Engineer: The target is the retrovirus-related Pol polyprotein from transposon TNT 1-94 of Phytophthora, possibly just one domain: MLEEQFNRNTHKNRLLVTKKLHNFKMKSGTRFAVHVDQLKEIVLQMETTGDPLDETRQLVLLLGSLTDEYRMISTVLEDKPNMTLAYAIQALSGVDASDESSSAQQKAFVAKKT

The starting design is a 72-residue minibinder: NEEIKFIKQQIKNVKRDIKRFEKFAKELKRKLRKKGNKSESLRRLIKLTKKEIKRHKKYKKKLKKILKELEQ

Predicted starting complex, target first:
């Protein structure tokens, strides 16, 4: 009965991976690098289940999953000719690096600047 | 039944995601119209987003079929 148990485990894994794919949304306060790692994990798992995600699909999933914090950068990227997944990740990561260095310690100071 | 609860919750999650991608497609279309329909990048993203919505809808149909079988 190993084949039946293997088939049952494969079906469960496919449902779990597909669940992750269809719930791929950036949570508020999550670092962008962590969000990209979650996408990469989903990509590997989809490939393992026989449904590989090409880079153009990954791009749509990424851009459609971002929080409003990234709207300005996303708007520029969405209109960019010949935009690639790698370029989008690099550009969006630049926002995360800047936010990480200032965000946690300066939120109170930013509120005062108005 | 726990299986029924799980499938119902996944159907709710997929419906929410479909709405999110439909909103994303509408915003891309609005941005394209602001560019006078001259952005190949926006046209490409709209097309790809519509394909993703179709995939999510197919997955929802599969979940509804499973639910129907579990409930008789």
């Amino acid at each position: 009965m190993l084949e039946e148990q293997f088939n049952r485990n494969t079906h469960k894994n496919r449902l779990l991976v597909t669940k992750k794919l269809h719930n791929f949304k950036m949570k508020s306060g999550t670092r962008f690098a962590v969000h990209v790692d979650q996408l990469k994990e989903i990509v590997l798992q989809m490939e393992t289940t026989g449904d590989p995600l090409d880079e153009t699909r990954q791009l749509v999933l990424l851009l459609g999953s971002l929080t409003d914090e990234y709207r300005m950068i996303s708007t520029v990227l969405e209109d960019k000719p010949n935009m690639t997944l790698a370029y989008a990740i690099q550009a969006l990561s630049g926002v995360d690096a800047s936010d990480e260095s200032s965000s946690a310690q300066q939120k109170a100071f930013v509120a005062k600047k108005t | 039944n726990e299986e029924i609860k799980f499938i119902k919750q996944q159907i709710k999650n997929v419906k929410r995601d479909i709405k999110r991608f439909e909103k994303f497609a509408k915003e891309l279309k609005r941005k394209l119209r602001k560019k006078g329909n001259k952005s190949e990048s926006l046209r490409r993203l709209i097309k790809l987003t519509k394909k993703e919505i179709k995939r999510h809808k197919k997955y929802k149909k599969k979940l509804k079929k499973i639910l129907k079988e579990l409930e008789q």

Where does it sit?

Analyst: Its two helices lie across a mostly helical target surface, running from Lys19 and His22, past Arg57 and the hydrophobic Val60, Leu61 and Leu63, to the acidic Glu78 and Asp79. All structures and binding effects here are computed, not measured. Each round is compared with the parent, the best design so far.

Engineer: The first round is R20E with F21L. In helix 1, Arg20 hydrogen-bonds to the backbone of target Phe24 and Gly64, while Phe21 rests on target Leu61. Do these swaps weaken binding?

Analyst: Yes, predicted binding is far weaker, with no reliable placement on the target. Glutamate cannot donate arginine's hydrogen bonds, a plausible cause, though the swaps aren't separated.

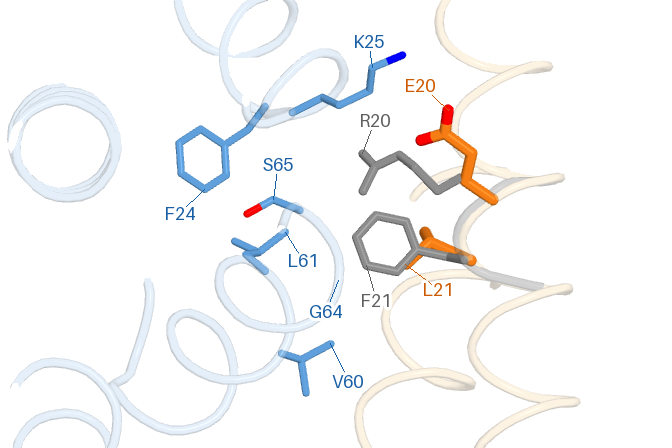
R20E and F21L overlaid on the parent's pose near target Phe24, Leu61 and Gly64, with old side chains gray, new ones orange and target residues blue. In every panel, a dashed line is a polar contact in that particular model; the text follows the consensus of the predictions, so the two can differ.

Engineer: In helix 2, Glu52 forms a salt bridge with target Arg57, and His56 hydrogen-bonds to target His22. What is the expected effect of E52A with H56L?

Analyst: They are expected to diminish binding greatly, leaving no dependable pose. Removing two polar contacts together may be too much, or leucine may suit position 56 poorly.

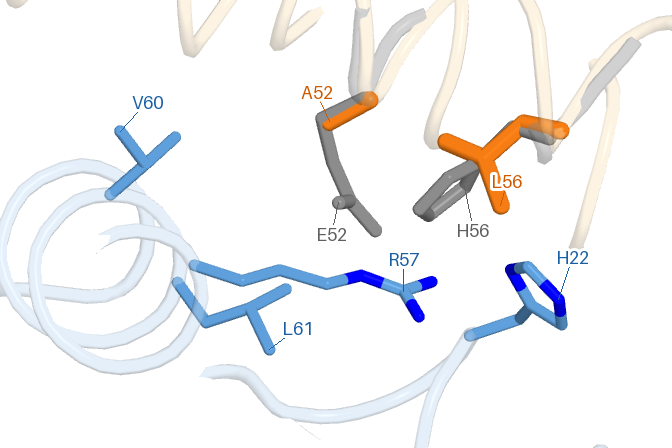
E52A and H56L overlaid on the parent's pose near target His22 and Arg57.

Engineer: Asn13 in helix 1 touches target Asn23, and Tyr59 in helix 2 lies against target Thr18 and His22. Would N13D with Y59D be worth keeping?

Analyst: Yes, predicted binding improves greatly, making this the parent. Asp13 forms a salt bridge with target Lys19 and hydrogen-bonds to Asn23, while Asp59 hydrogen-bonds to target His22. Acidic groups probably complement this lysine-rich helix, though either swap could dominate.

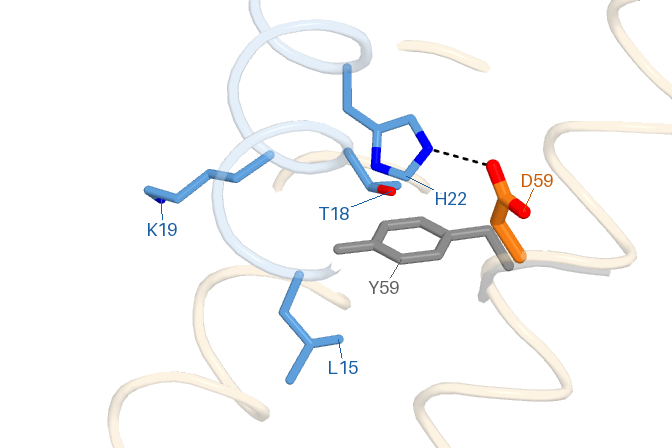
Y59D beside target Thr18, Lys19 and His22.

Engineer: D13L and E52L replace the binder's acidic partners for target Lys19 and Arg57. Is that variant worth synthesizing for tighter binding?

Analyst: No, it is predicted to bind far worse, and its position becomes uncertain. Leucine can pair with neither charge, and may also fit these sites badly.

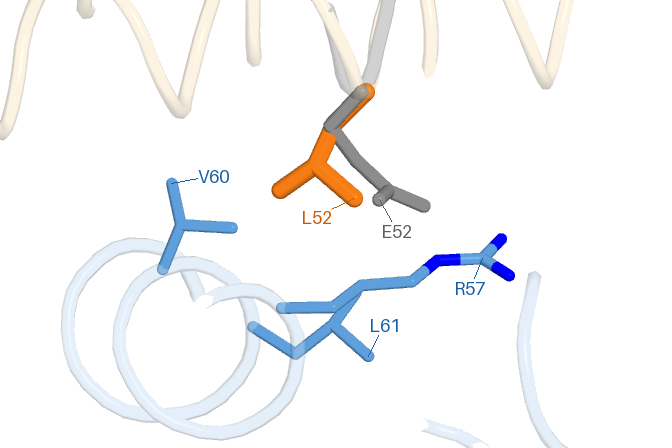
E52L overlaid on the parent's pose near target Arg57, Val60 and Leu61.

Engineer: Thr49 in helix 2 only grazes target Val60, while Glu52 contacts target Arg57, Val60 and Leu61. Does T49M with E52I weaken binding?

Analyst: Yes, the prediction is much weaker, again without a trustworthy pose. Longer methionine or branched isoleucine might crowd the surface around target Val60.

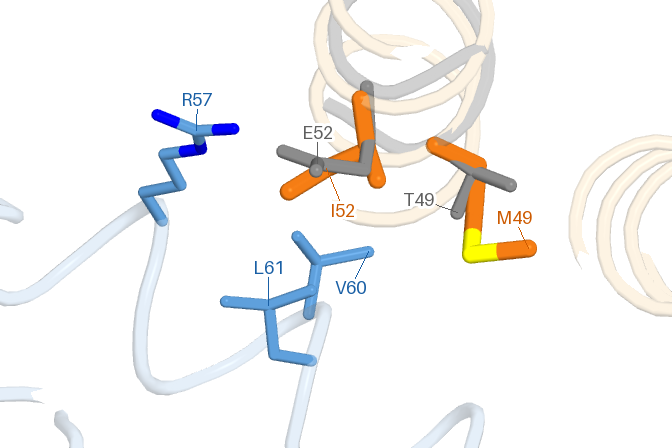
T49M and E52I overlaid on the parent's pose near target Arg57, Val60 and Leu61.

Engineer: Lys31 in helix 1 pairs with target Glu78, and Leu45 in helix 2 touches target Leu63 and Met83. What should I expect from K31Q with L45A?

Analyst: Essentially no effect on predicted binding, so the parent stays. Neither replacement keeps a steady contact, and binder Lys35 loses its bridge to target Asp79. Those interactions appear dispensable here.

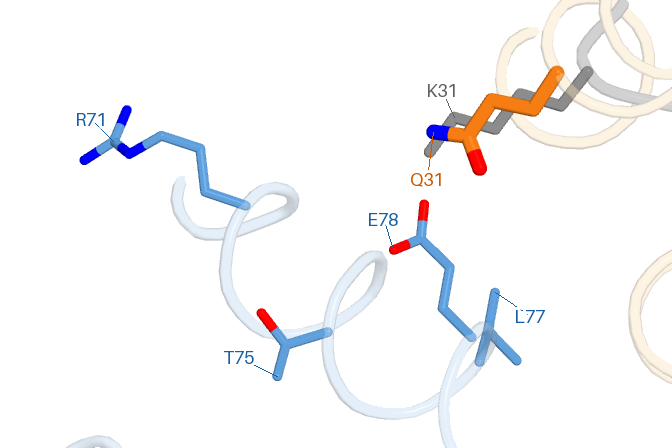
K31Q near target Thr75 and Glu78.

Engineer: Asp17 in helix 1 rests on target His22, and the binder's Leu63, in helix 2, just brushes target Leu15. Would D17A with L63Y be worth adopting?

Analyst: Yes, modelled binding improves, and both swaps carry forward. Ala17 still touches target His22. Tyr63 sits against target Leu15 and His22 and hydrogen-bonds to Thr18 and His22. Its ring and hydroxyl plausibly suit this partly polar patch, though Ala17 may contribute too.

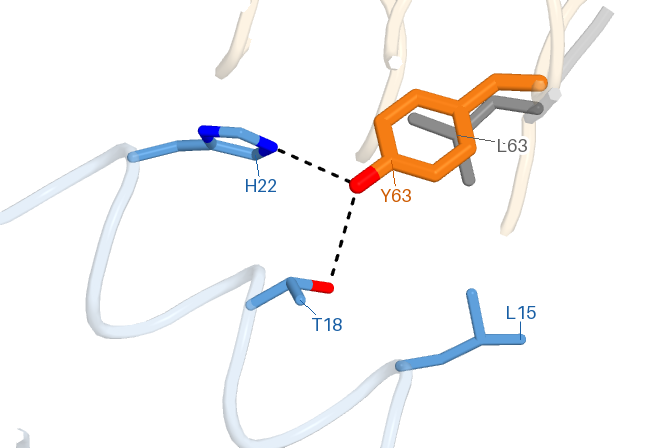
L63Y beside target Leu15, Thr18 and His22.

Engineer: Lys35, late in helix 1, has a salt bridge to target Asp79 in this parent, and Ser39 in the loop hydrogen-bonds to the same residue. Is K35L with S39A worth making?

Analyst: No, it is expected to bind far worse. Both new side chains hardly reach target Asp79. The bridge disappeared harmlessly before, so the trouble may be losing both polar partners together.

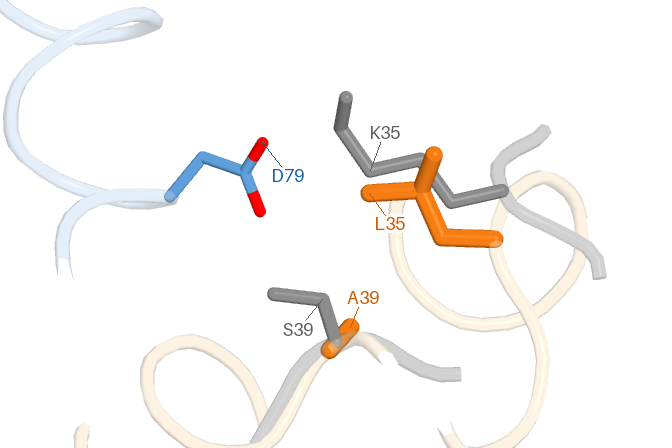
K35L and S39A near target Asp79.

Engineer: Glu27 in helix 1 skims target Arg71, and Tyr63 engages target Leu15, Thr18 and His22. Does E27I with Y63H make a weaker binder?

Analyst: No, predicted binding is about unchanged, and the parent stands. Ile27 and His63 make only glancing contacts. A new salt bridge between binder Lys23 and target Asp68 may offset the lost hydrogen bonds.

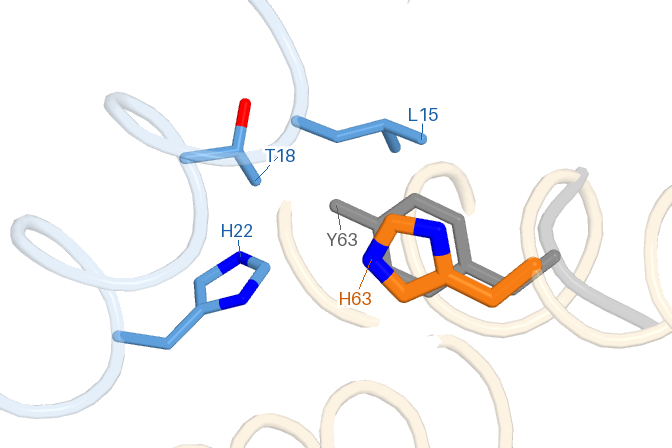
Y63H near target Leu15, Thr18 and His22.

Engineer: Lys31 contacts target Thr75 and Glu78, while Ser41 in helix 2 hydrogen-bonds to that glutamate's backbone. What is the expected effect of K31Y with S41H?

Analyst: Little or none, so neither is kept. Tyr31 leans on target Leu77, and His41 hydrogen-bonds to the backbone of target Val76 and touches Pro81 and Met83. This looks like an even trade.

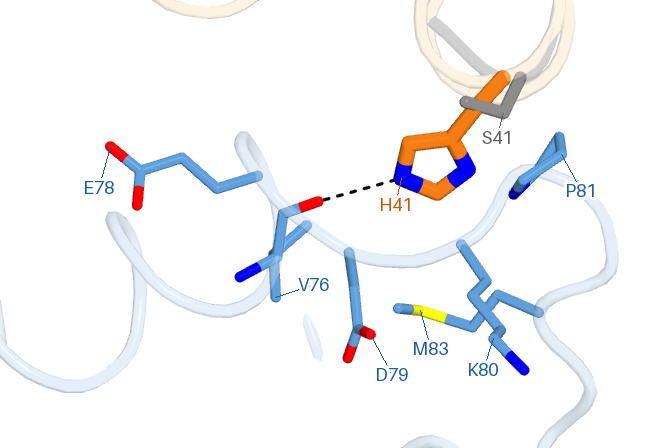
S41H near target Val76, Glu78, Pro81 and Met83.

Engineer: In helix 1, Phe6 covers target Leu15 and Leu16, and Lys23 has no lasting contact. Would F6L with K23Y be worth keeping?

Analyst: Not especially; computed binding barely changes. Leu6 covers the same leucines, suggesting an aromatic ring is optional there. Tyr23 reaches target Arg71 without evident benefit.

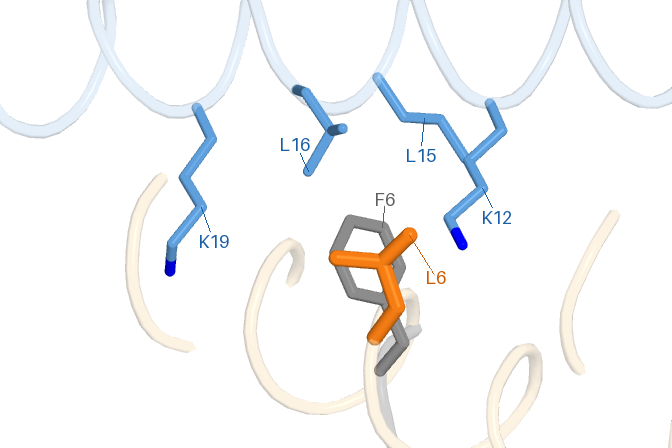
F6L beside target Leu15 and Leu16.

Engineer: K31R and E52R alter the binder's partners for target Glu78 and Arg57. Is this one worth synthesizing?

Analyst: No, predicted binding is far worse. Arg31 preserves lysine's contacts, but Arg52 keeps only target Leu61. The likelier culprit is therefore a long, positive side chain placed near target Arg57.

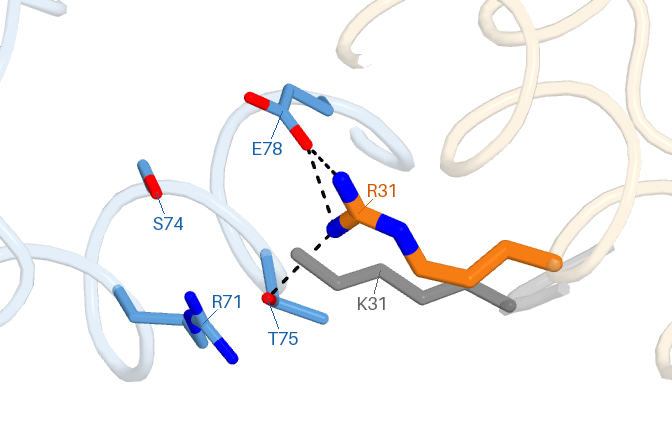
K31R beside target Thr75 and Glu78.

Engineer: K23R changes a binder residue with no steady partner, and K31Q replaces the lysine touching target Thr75 and Glu78. Do they weaken binding?

Analyst: No, the prediction is about level, and the parent remains. Neither new residue holds a contact, further suggesting that Lys31's salt bridge adds little.

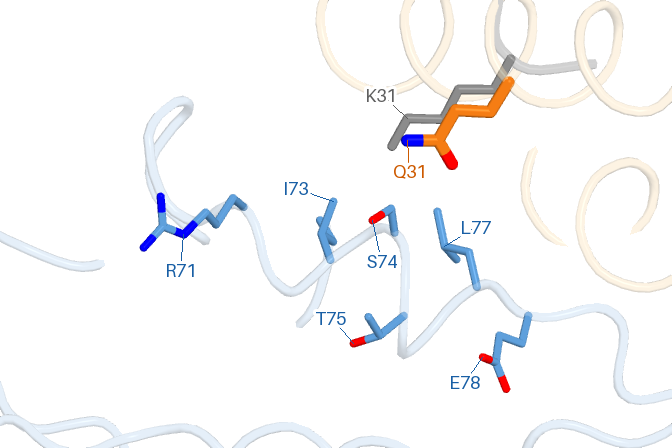
K31Q near target Thr75, Leu77 and Glu78.

Engineer: Phe21 lies on target Val60, Leu61 and Gly64, and Tyr63 hydrogen-bonds to target Thr18 and His22. What is expected from F21A with Y63W?

Analyst: No real change in predicted binding, so both are dropped. Ala21 loses contact and Trp63 retains only target Leu15, although binder Asp59 regains a hydrogen bond to target His22. The contacts don't explain this tolerance well. It does point toward R20E as the first round's problem.

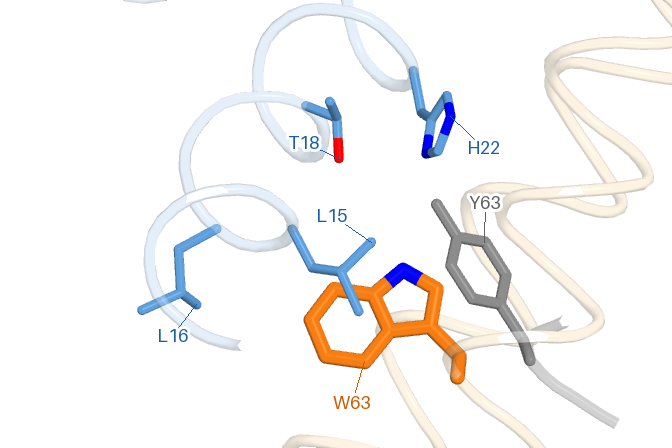
Y63W near target Leu15, Thr18 and His22.

Engineer: Arg16 in helix 1 grazes target Asn23, and Glu52 bridges to target Arg57. Would R16Q with E52A be worth adopting?

Analyst: Not especially; modelled binding hardly moves. Gln16 has no steady partner and Ala52 only brushes target Val60. The bridge thus seems dispensable in this parent. Earlier losses involving position 52 may reflect bulk, charge or the accompanying swaps.

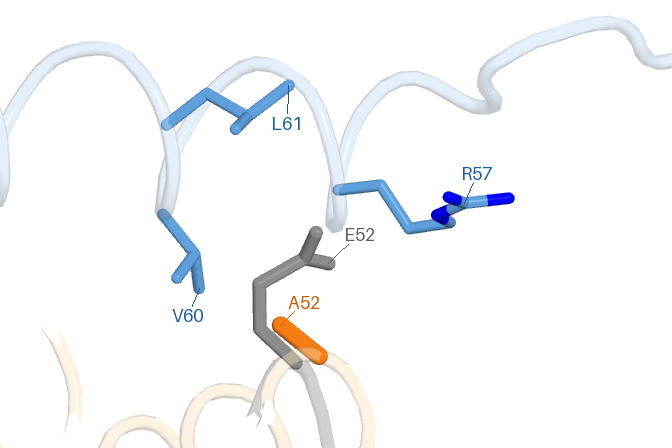
E52A near target Arg57, Val60 and Leu61.

Engineer: Phe24 in helix 1 sits on target Leu63, Gly64 and Arg71, and His56 touches target His22. Is F24Y with H56D worth making?

Analyst: Likely yes; predicted binding improves, and this becomes the parent. Tyr24 stays on target Leu63 and Gly64 and adds a hydrogen bond to Glu78, while Asp56 scarcely touches target His22. The hydroxyl is a plausible reason, but Asp56's negative charge could also help.

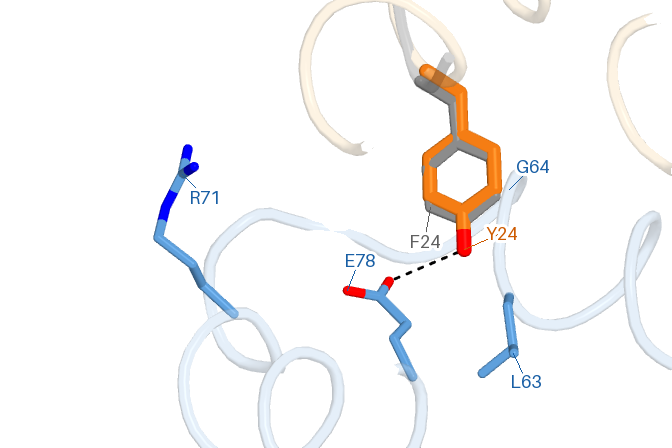
F24Y beside target Leu63, Gly64, Arg71 and Glu78.

Engineer: Which design is best overall?

Analyst: That last one, carrying N13D, D17A, F24Y, H56D, Y59D and L63Y. It is predicted to bind far better than the start, with a confidently modelled interface.

Its sequence is: NEEIKFIKQQIKDVKRAIKRFEKYAKELKRKLRKKGNKSESLRRLIKLTKKEIKRDKKDKKKYKKILKELEQ

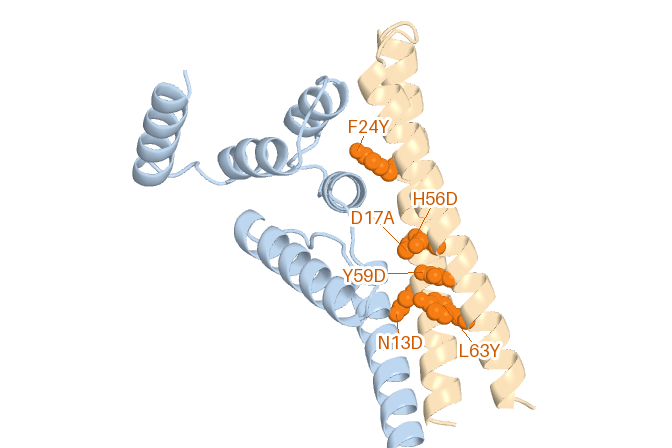
The final complex, with the target pale blue, the binder pale orange and side chains that differ from the start as orange spheres.

Engineer: So what does this target want from a binder?

Analyst: The predictions favor aspartate at binder position 13 facing target Lys19, and aspartate at 59 with a small residue at 17 beside target His22. They favor rings bearing hydroxyls where hydrophobic surface meets polar groups: Tyr24 reaching target Glu78, and Tyr63 reaching target Thr18 and His22, although histidine and tryptophan are tolerated at 63. Keep Arg20 against the target backbone, a hydrophobic residue at 6, and polar partners for target Asp79 at 35 and 39.

Binder positions 21, 23, 31 and 45 look forgiving, and 52 accepts glutamate or alanine. The predictions argue against leucine, isoleucine or arginine at 52, an acid at 20, leucine at 13 or 56, and stripping both partners from target Asp79. Every swap comes in a pair, so these preferences for single positions remain inferences.